The target is a dynein light chain from Digenea: MTLNRAVVENYDMPNEMQEDAVRMAIDAVQRYSVPKDIAAHLKREFDKKYEPAWHCVVGREFGSCVMHESERFIYFYLDGKAFMLYRCGQ

The starting binder is an antibody Fv: VH: QVQLVESGGGVVQPGRSLRLSCAASGFFLSVYSMHWVRQAPGKGLEWVAVILNARGRTYSVDSVKGRFTISRDNSKNTLFLQMNSLRAEDTAVYYCAKLSRASRGSYYMDVWGQGTTVTVSS VL: QSVLTQPPSVSAAPGQKVTISCSGSSSIIGRSGVSWYQQLPGTAPKLLIYDNSKRASGIPDRFSGSKSGTSTTLGITGLQTGDEADYYCGTYQISSSRFVFGGGTKLTVL

The site spans a target strand (V7 to D12), a helix (N15 to I26) and nearby loops, including S70 and E71. The antibody meets it mainly through its heavy-chain loops CDR-H1, CDR-H2 and CDR-H3. Binder residues are marked by chain, heavy or light, and unmarked residues belong to the target. Numbering is sequential along each chain. All structures and outcomes here are computed predictions, with no experimental check.

Heavy F27, in CDR-H1, only grazes target E19. Is heavy F27R harmful or helpful to the complex?

Very harmful, by prediction. The variant has no reliable pose, so its contacts cannot be read. Since the phenylalanine hardly meets the target, its ring may serve to support the loop from within the antibody.

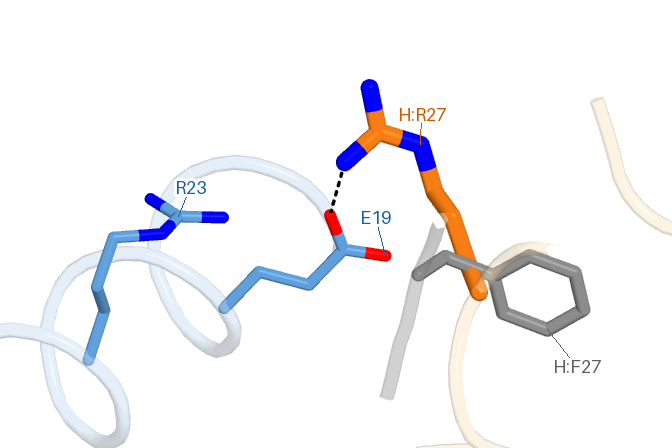
Heavy F27R near E19 and R23, with the old side chain in gray, the new one in orange and target residues in blue. The close-ups each come from a single predicted structure, whose polar contacts are dashed; the description keeps to bonds found in a majority of the models.

Heavy F28, next along the loop, rests against N4, E19, V22, R23 and I26, and its backbone hydrogen-bonds to E19. Does heavy F28Y hurt or help binding?

Neither: predicted binding is about that of the start. Tyrosine keeps the backbone bond and the packing along the helix, though not on N4. The shared aromatic ring probably does the work, and the phenylalanine stays.

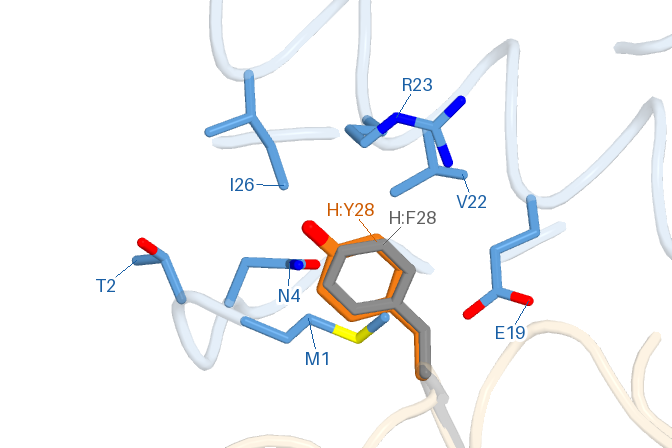
Heavy F28Y with target residues including N4, E19, V22, R23 and I26.

Heavy S100, in CDR-H3, brushes N15. With heavy S100N, is binding increased, decreased or unchanged?

Greatly increased in the prediction, and this variant becomes the running best. Asparagine lightly touches N15 and E16. A longer polar side chain may suit this polar end of the helix, but such faint contacts do not explain so large a gain.

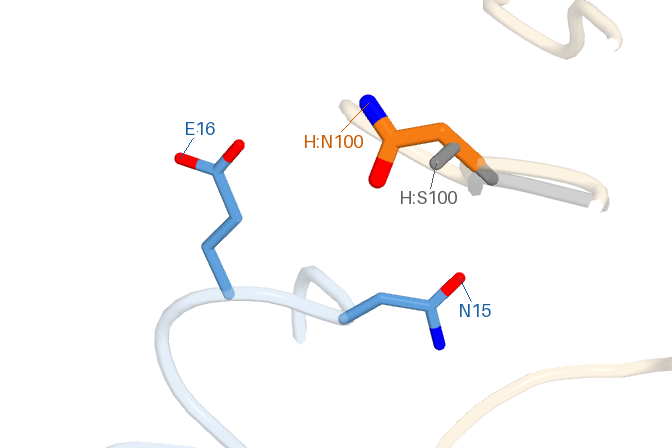
Heavy S100N beside target N15 and E16.

Heavy R104, in CDR-H3, forms a salt bridge with D12, and its backbone hydrogen-bonds to E71. Is heavy R104Q a good idea or a bad one?

Neither, really. Modelled binding holds steady, and the arginine stays. Glutamine gives up the salt bridge but keeps the backbone bond, which suggests that this particular charge pair adds little.

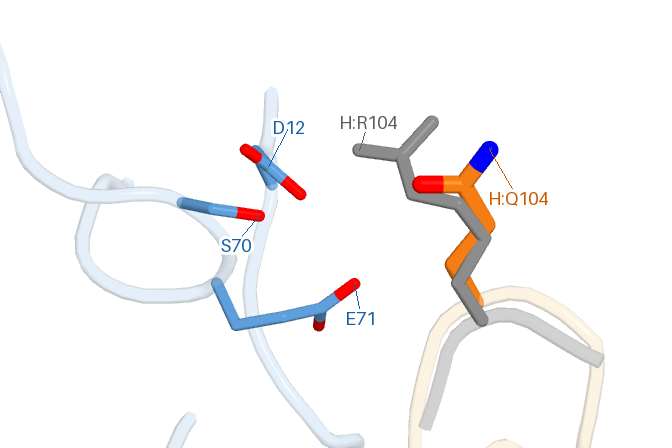
Heavy R104Q with target D12, S70 and E71.

Heavy G105, also in CDR-H3, has no lasting contact with the target. What does heavy G105R mean for predicted binding?

Improvement. The mutation joins heavy S100N in the running best. Arginine finds no steady partner on the target either, though a backbone hydrogen bond appears between heavy S75 and N4. A less flexible loop, or more positive charge facing an acidic site, could be responsible.

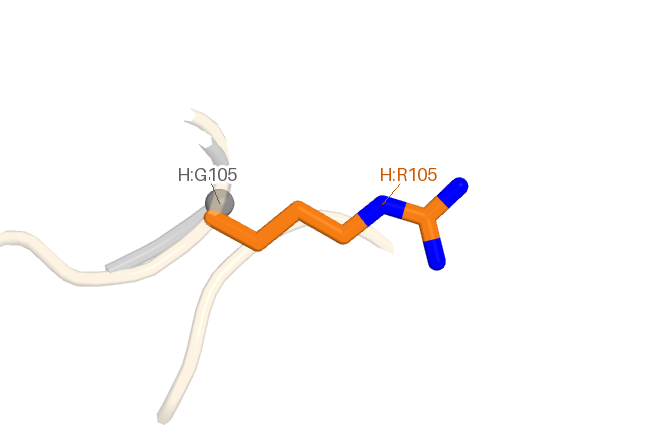
Heavy G105R, with no target residue close enough to draw.

Its neighbour heavy S106 also makes no steady target contact. How would binding shift with heavy S106V?

It is not expected to shift much, and the serine is kept. Valine does not engage the target, while hydrogen bonds from heavy N53 to Y11 and from heavy S75 to N4 disappear. Those bonds therefore seem to count for little.

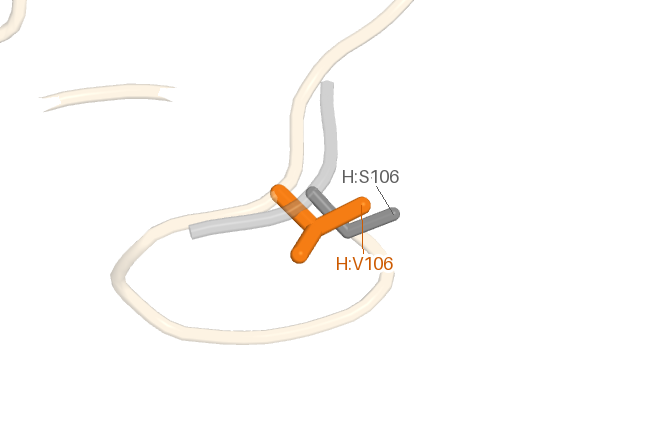
Heavy S106V, with no target residue within drawing range.

Heavy R101, in CDR-H3, lies against Y11, forms salt bridges with D12 and E71, and hydrogen-bonds to the M13 backbone. Its own backbone bonds to N15. Is heavy R101D harmful or helpful?

Harmful, with a large predicted drop. Aspartate keeps only the bonds to N15. Heavy R104 loses its S70 bond and E71 salt bridge, and although heavy N100 gains a bond to E16, heavy D110 comes close to that same negative residue. A short acidic side chain probably cannot replace arginine's reach and charge.

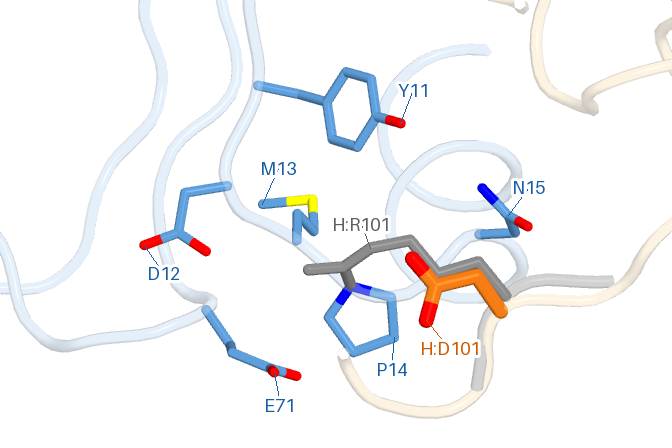
Heavy R101D among target Y11, D12, M13, P14, N15 and E71.

Heavy Y32, in CDR-H1, sits against N15 and E19 and hydrogen-bonds to E19. Does heavy Y32R hurt or help?

It hurts predicted binding badly, and no dependable pose emerges. Arginine could in principle pair with E19, but it is probably a poor substitute for a rigid ring that both packs and holds a hydroxyl in place.

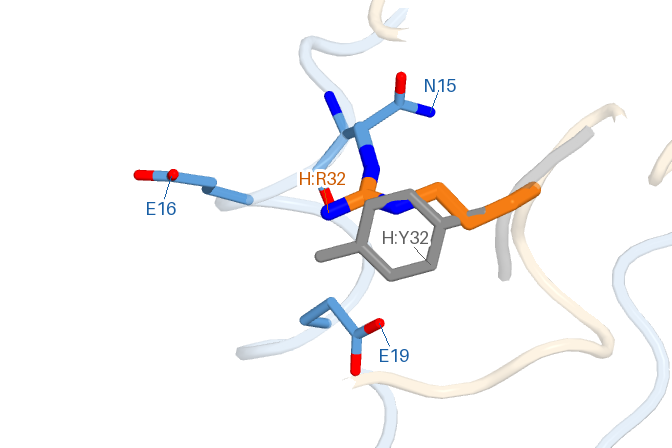
Heavy Y32R near target N15, E16 and E19.

Heavy G26, in CDR-H1, makes glancing contact with E19. Does heavy G26K leave binding increased, decreased or unchanged?

Essentially unchanged, as computed, so the glycine stays. Lysine only skims M1 and E19, and the hydrogen bonds from heavy S75 and heavy N77 to N4 are lost. This edge of the interface seems to have room for a long side chain without rewarding it.

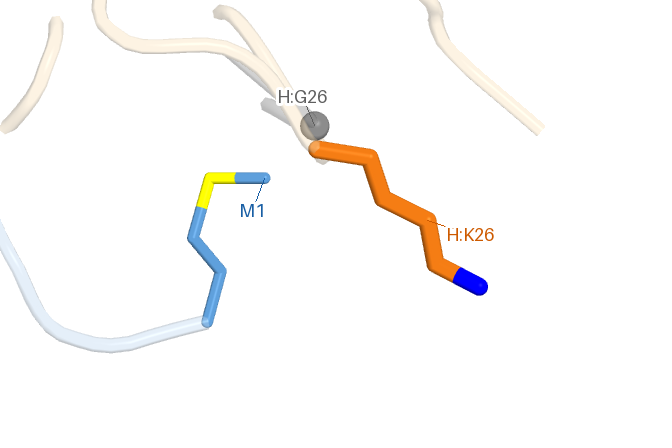
Heavy G26K near target M1.

Heavy S33, in CDR-H1, has no persistent target contact. Heavy S33D: good idea or bad idea?

Good idea, as predicted affinity rises, and it joins heavy S100N and heavy G105R in the running best. Aspartate makes no steady contact either, and the bond from heavy N53 to Y11 is lost. The contacts do not explain the gain, which may arise within the antibody.

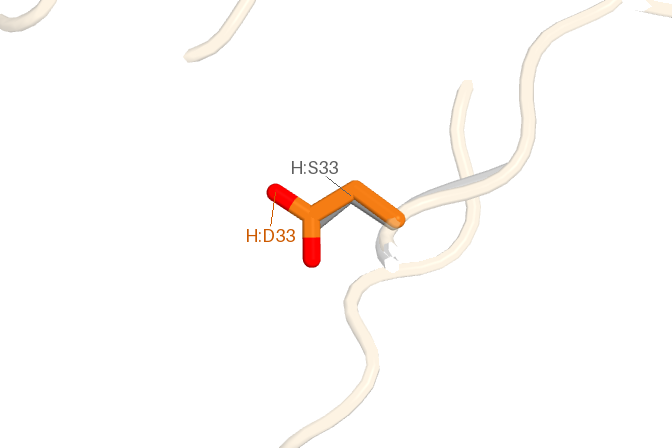
Heavy S33D, with no target residue near enough to show.

In this running best, heavy R101 still engages Y11, D12, M13, N15 and E71. What verdict describes the predicted effect of heavy R101L on binding?

Decline. The antibody takes a different pose, with leucine against V8 and Q18. Leucine can pack but cannot form salt bridges, which suggests that the arginine's pairing with D12 and E71 helps position the binder.

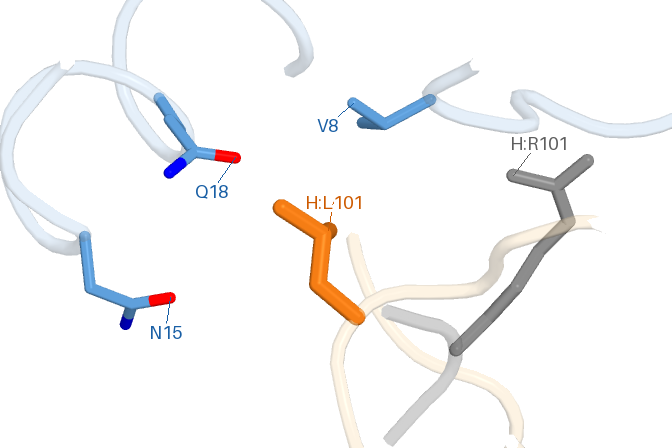
Heavy R101L with target V8, N15 and Q18, the old binder laid onto the new pose.

Heavy S30, in CDR-H1, hydrogen-bonds to the backbone of A6. How would binding shift if the binder took on heavy S30I?

Hardly at all, the prediction says, and the serine remains. Isoleucine leans on A6 instead of bonding to it, so nonpolar contact may roughly make up for the lost hydrogen bond.

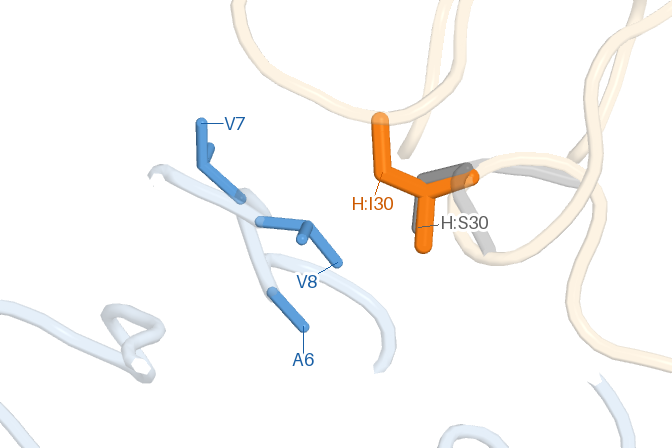
Heavy S30I beside target A6, V7 and V8.

Heavy F27 still only just reaches E19. Is heavy F27K harmful or helpful to the complex?

Harmful, as modelled. Lysine brushes L3 and N4, and neighbouring heavy F28 loses its backbone bond to E19. As with arginine here, a flexible charged side chain may fail to support CDR-H1 as the ring does.

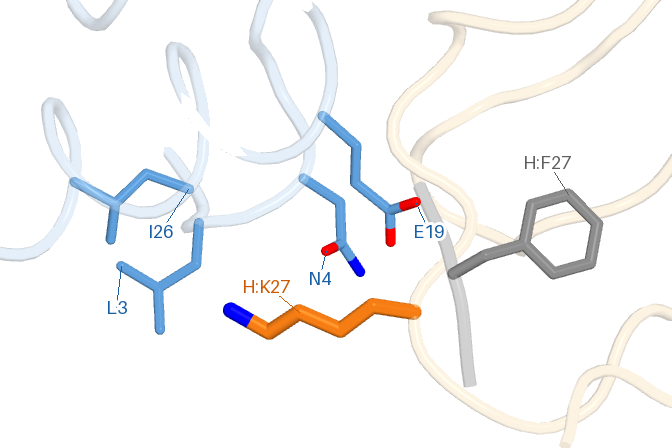
Heavy F27K with target L3, N4, E19 and I26.

Heavy L99, at the base of CDR-H3, lightly touches N15. Does heavy L99M hurt or help?

Neither. Predicted binding stays level, and the leucine is retained. Methionine makes the same faint contact, and as a nonpolar residue of similar size it probably fills the same space.

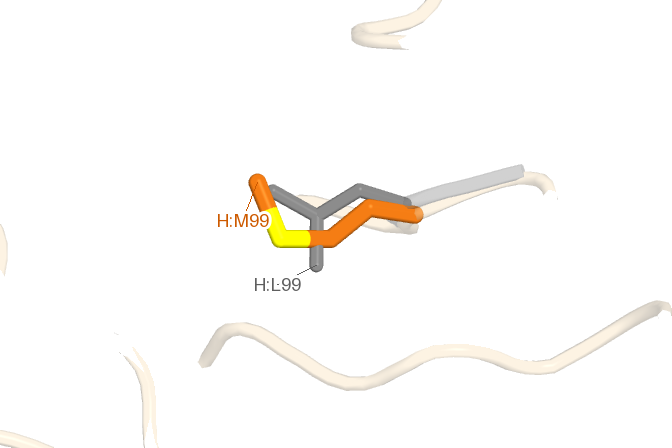
Heavy L99M, with no target residue close enough to appear.

Heavy S103, in CDR-H3, grazes E71. Is binding increased, decreased or unchanged by heavy S103F?

Sharply decreased, by prediction. Phenylalanine only skims P14, E71 and R72. Meanwhile heavy R101 loses its bond to the M13 backbone, and heavy R104 loses its D12 salt bridge and S70 bond. The bulky ring likely disturbs how the loop sits.

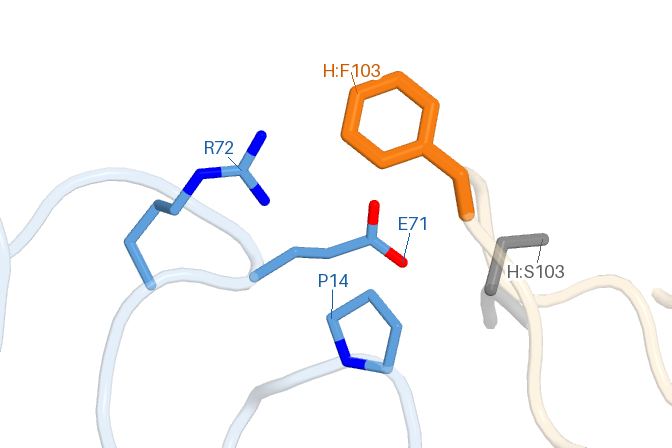
Heavy S103F near target P14, E71 and R72.

Heavy N53, in CDR-H2, presses against Y11 and hydrogen-bonds to Q18. Is heavy N53A a good or a bad idea?

A bad one, since modelled binding drops steeply. Alanine loses those contacts and merely brushes V8. It is presumably too short to reach Y11, and it has no polar group to offer Q18.

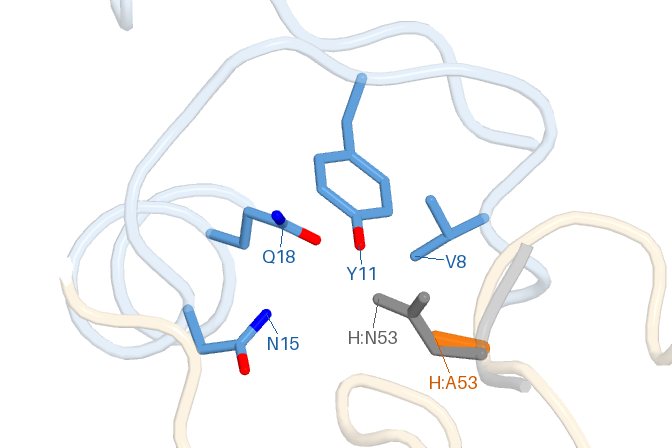
Heavy N53A with target V8, Y11, N15 and Q18.

Heavy A54, next in CDR-H2, also rests on Y11. What is the predicted consequence of heavy A54Y for binding?

Decline, and a large one. Tyrosine lies against E9 and N10 instead, and heavy R55 loses its hydrogen bond to the E9 backbone. The space beside Y11 probably suits a methyl group, with a ring forced elsewhere.

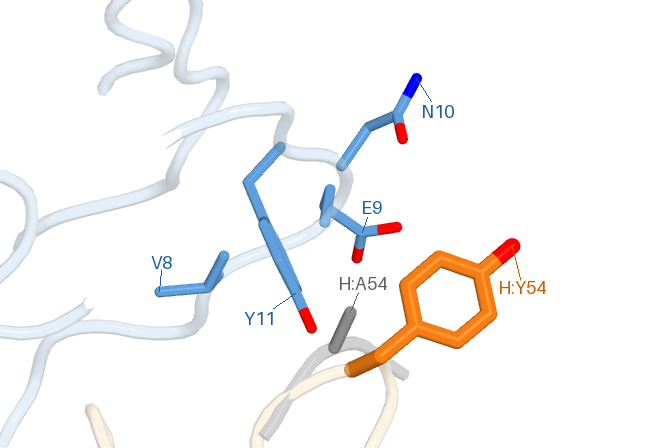
Heavy A54Y along target V8, E9, N10 and Y11.

Heavy R101 pairs with D12 and E71 while contacting Y11, M13 and N15. How would binding shift with heavy R101N?

It is expected to weaken greatly. The pose changes, leaving asparagine in only slight contact with R5. Like aspartate and leucine, it lacks the length and positive charge that this position appears to need.

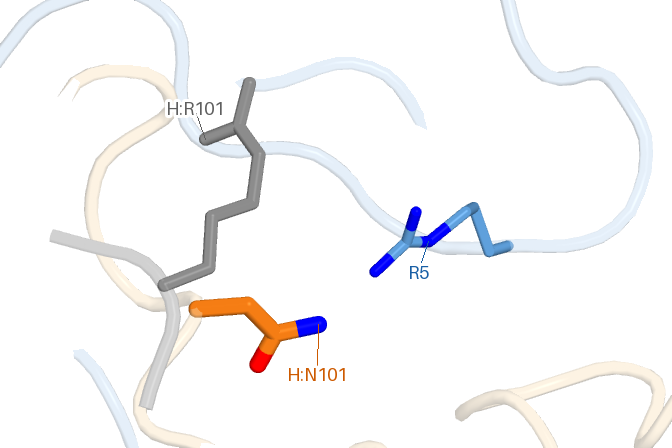
Heavy R101N near target R5, the old binder laid onto the new pose.

The best design overall carries heavy S33D, heavy S100N and heavy G105R, and is predicted to bind far better than the start: VH: QVQLVESGGGVVQPGRSLRLSCAASGFFLSVYDMHWVRQAPGKGLEWVAVILNARGRTYSVDSVKGRFTISRDNSKNTLFLQMNSLRAEDTAVYYCAKLNRASRRSYYMDVWGQGTTVTVSS VL: QSVLTQPPSVSAAPGQKVTISCSGSSSIIGRSGVSWYQQLPGTAPKLLIYDNSKRASGIPDRFSGSKSGTSTTLGITGLQTGDEADYYCGTYQISSSRFVFGGGTKLTVL

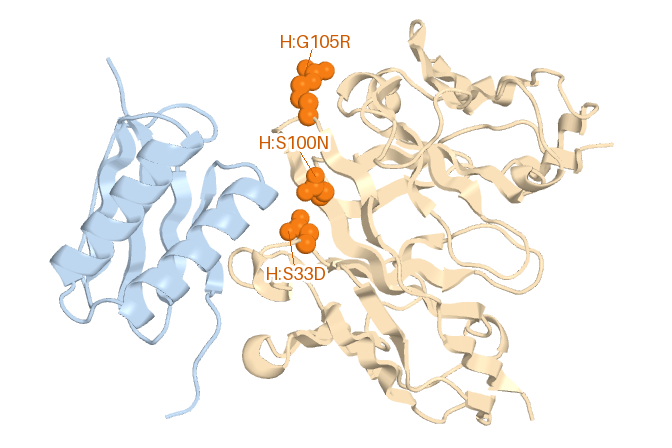
The whole final complex, with the target in pale blue, the binder in pale orange and the side chains that differ from the start as orange spheres.

What does this target want from a binder?

The predictions favor arginine at heavy 101, reaching across Y11 to the acidic D12 and E71. Along the helix they favor aromatic rings: phenylalanine or tyrosine at heavy 28, and tyrosine at heavy 32, with heavy V31 packing nearby and heavy F27 probably supporting the loop. Beside Y11 they favor a hydrogen-bonding asparagine at heavy 53 and a small side chain at heavy 54, while heavy R55 bonds along the strand. They also prefer aspartate at heavy 33, asparagine at heavy 100 and arginine at heavy 105, although none of these contacts the target firmly.

The substitutions tried at heavy 26, 30, 99, 104 and 106 make little predicted difference. What the predictions discourage is replacing heavy R101, trading the rings at heavy 27 or 32 for positive side chains, trimming heavy N53 to alanine, and putting bulky rings at heavy 54 or 103.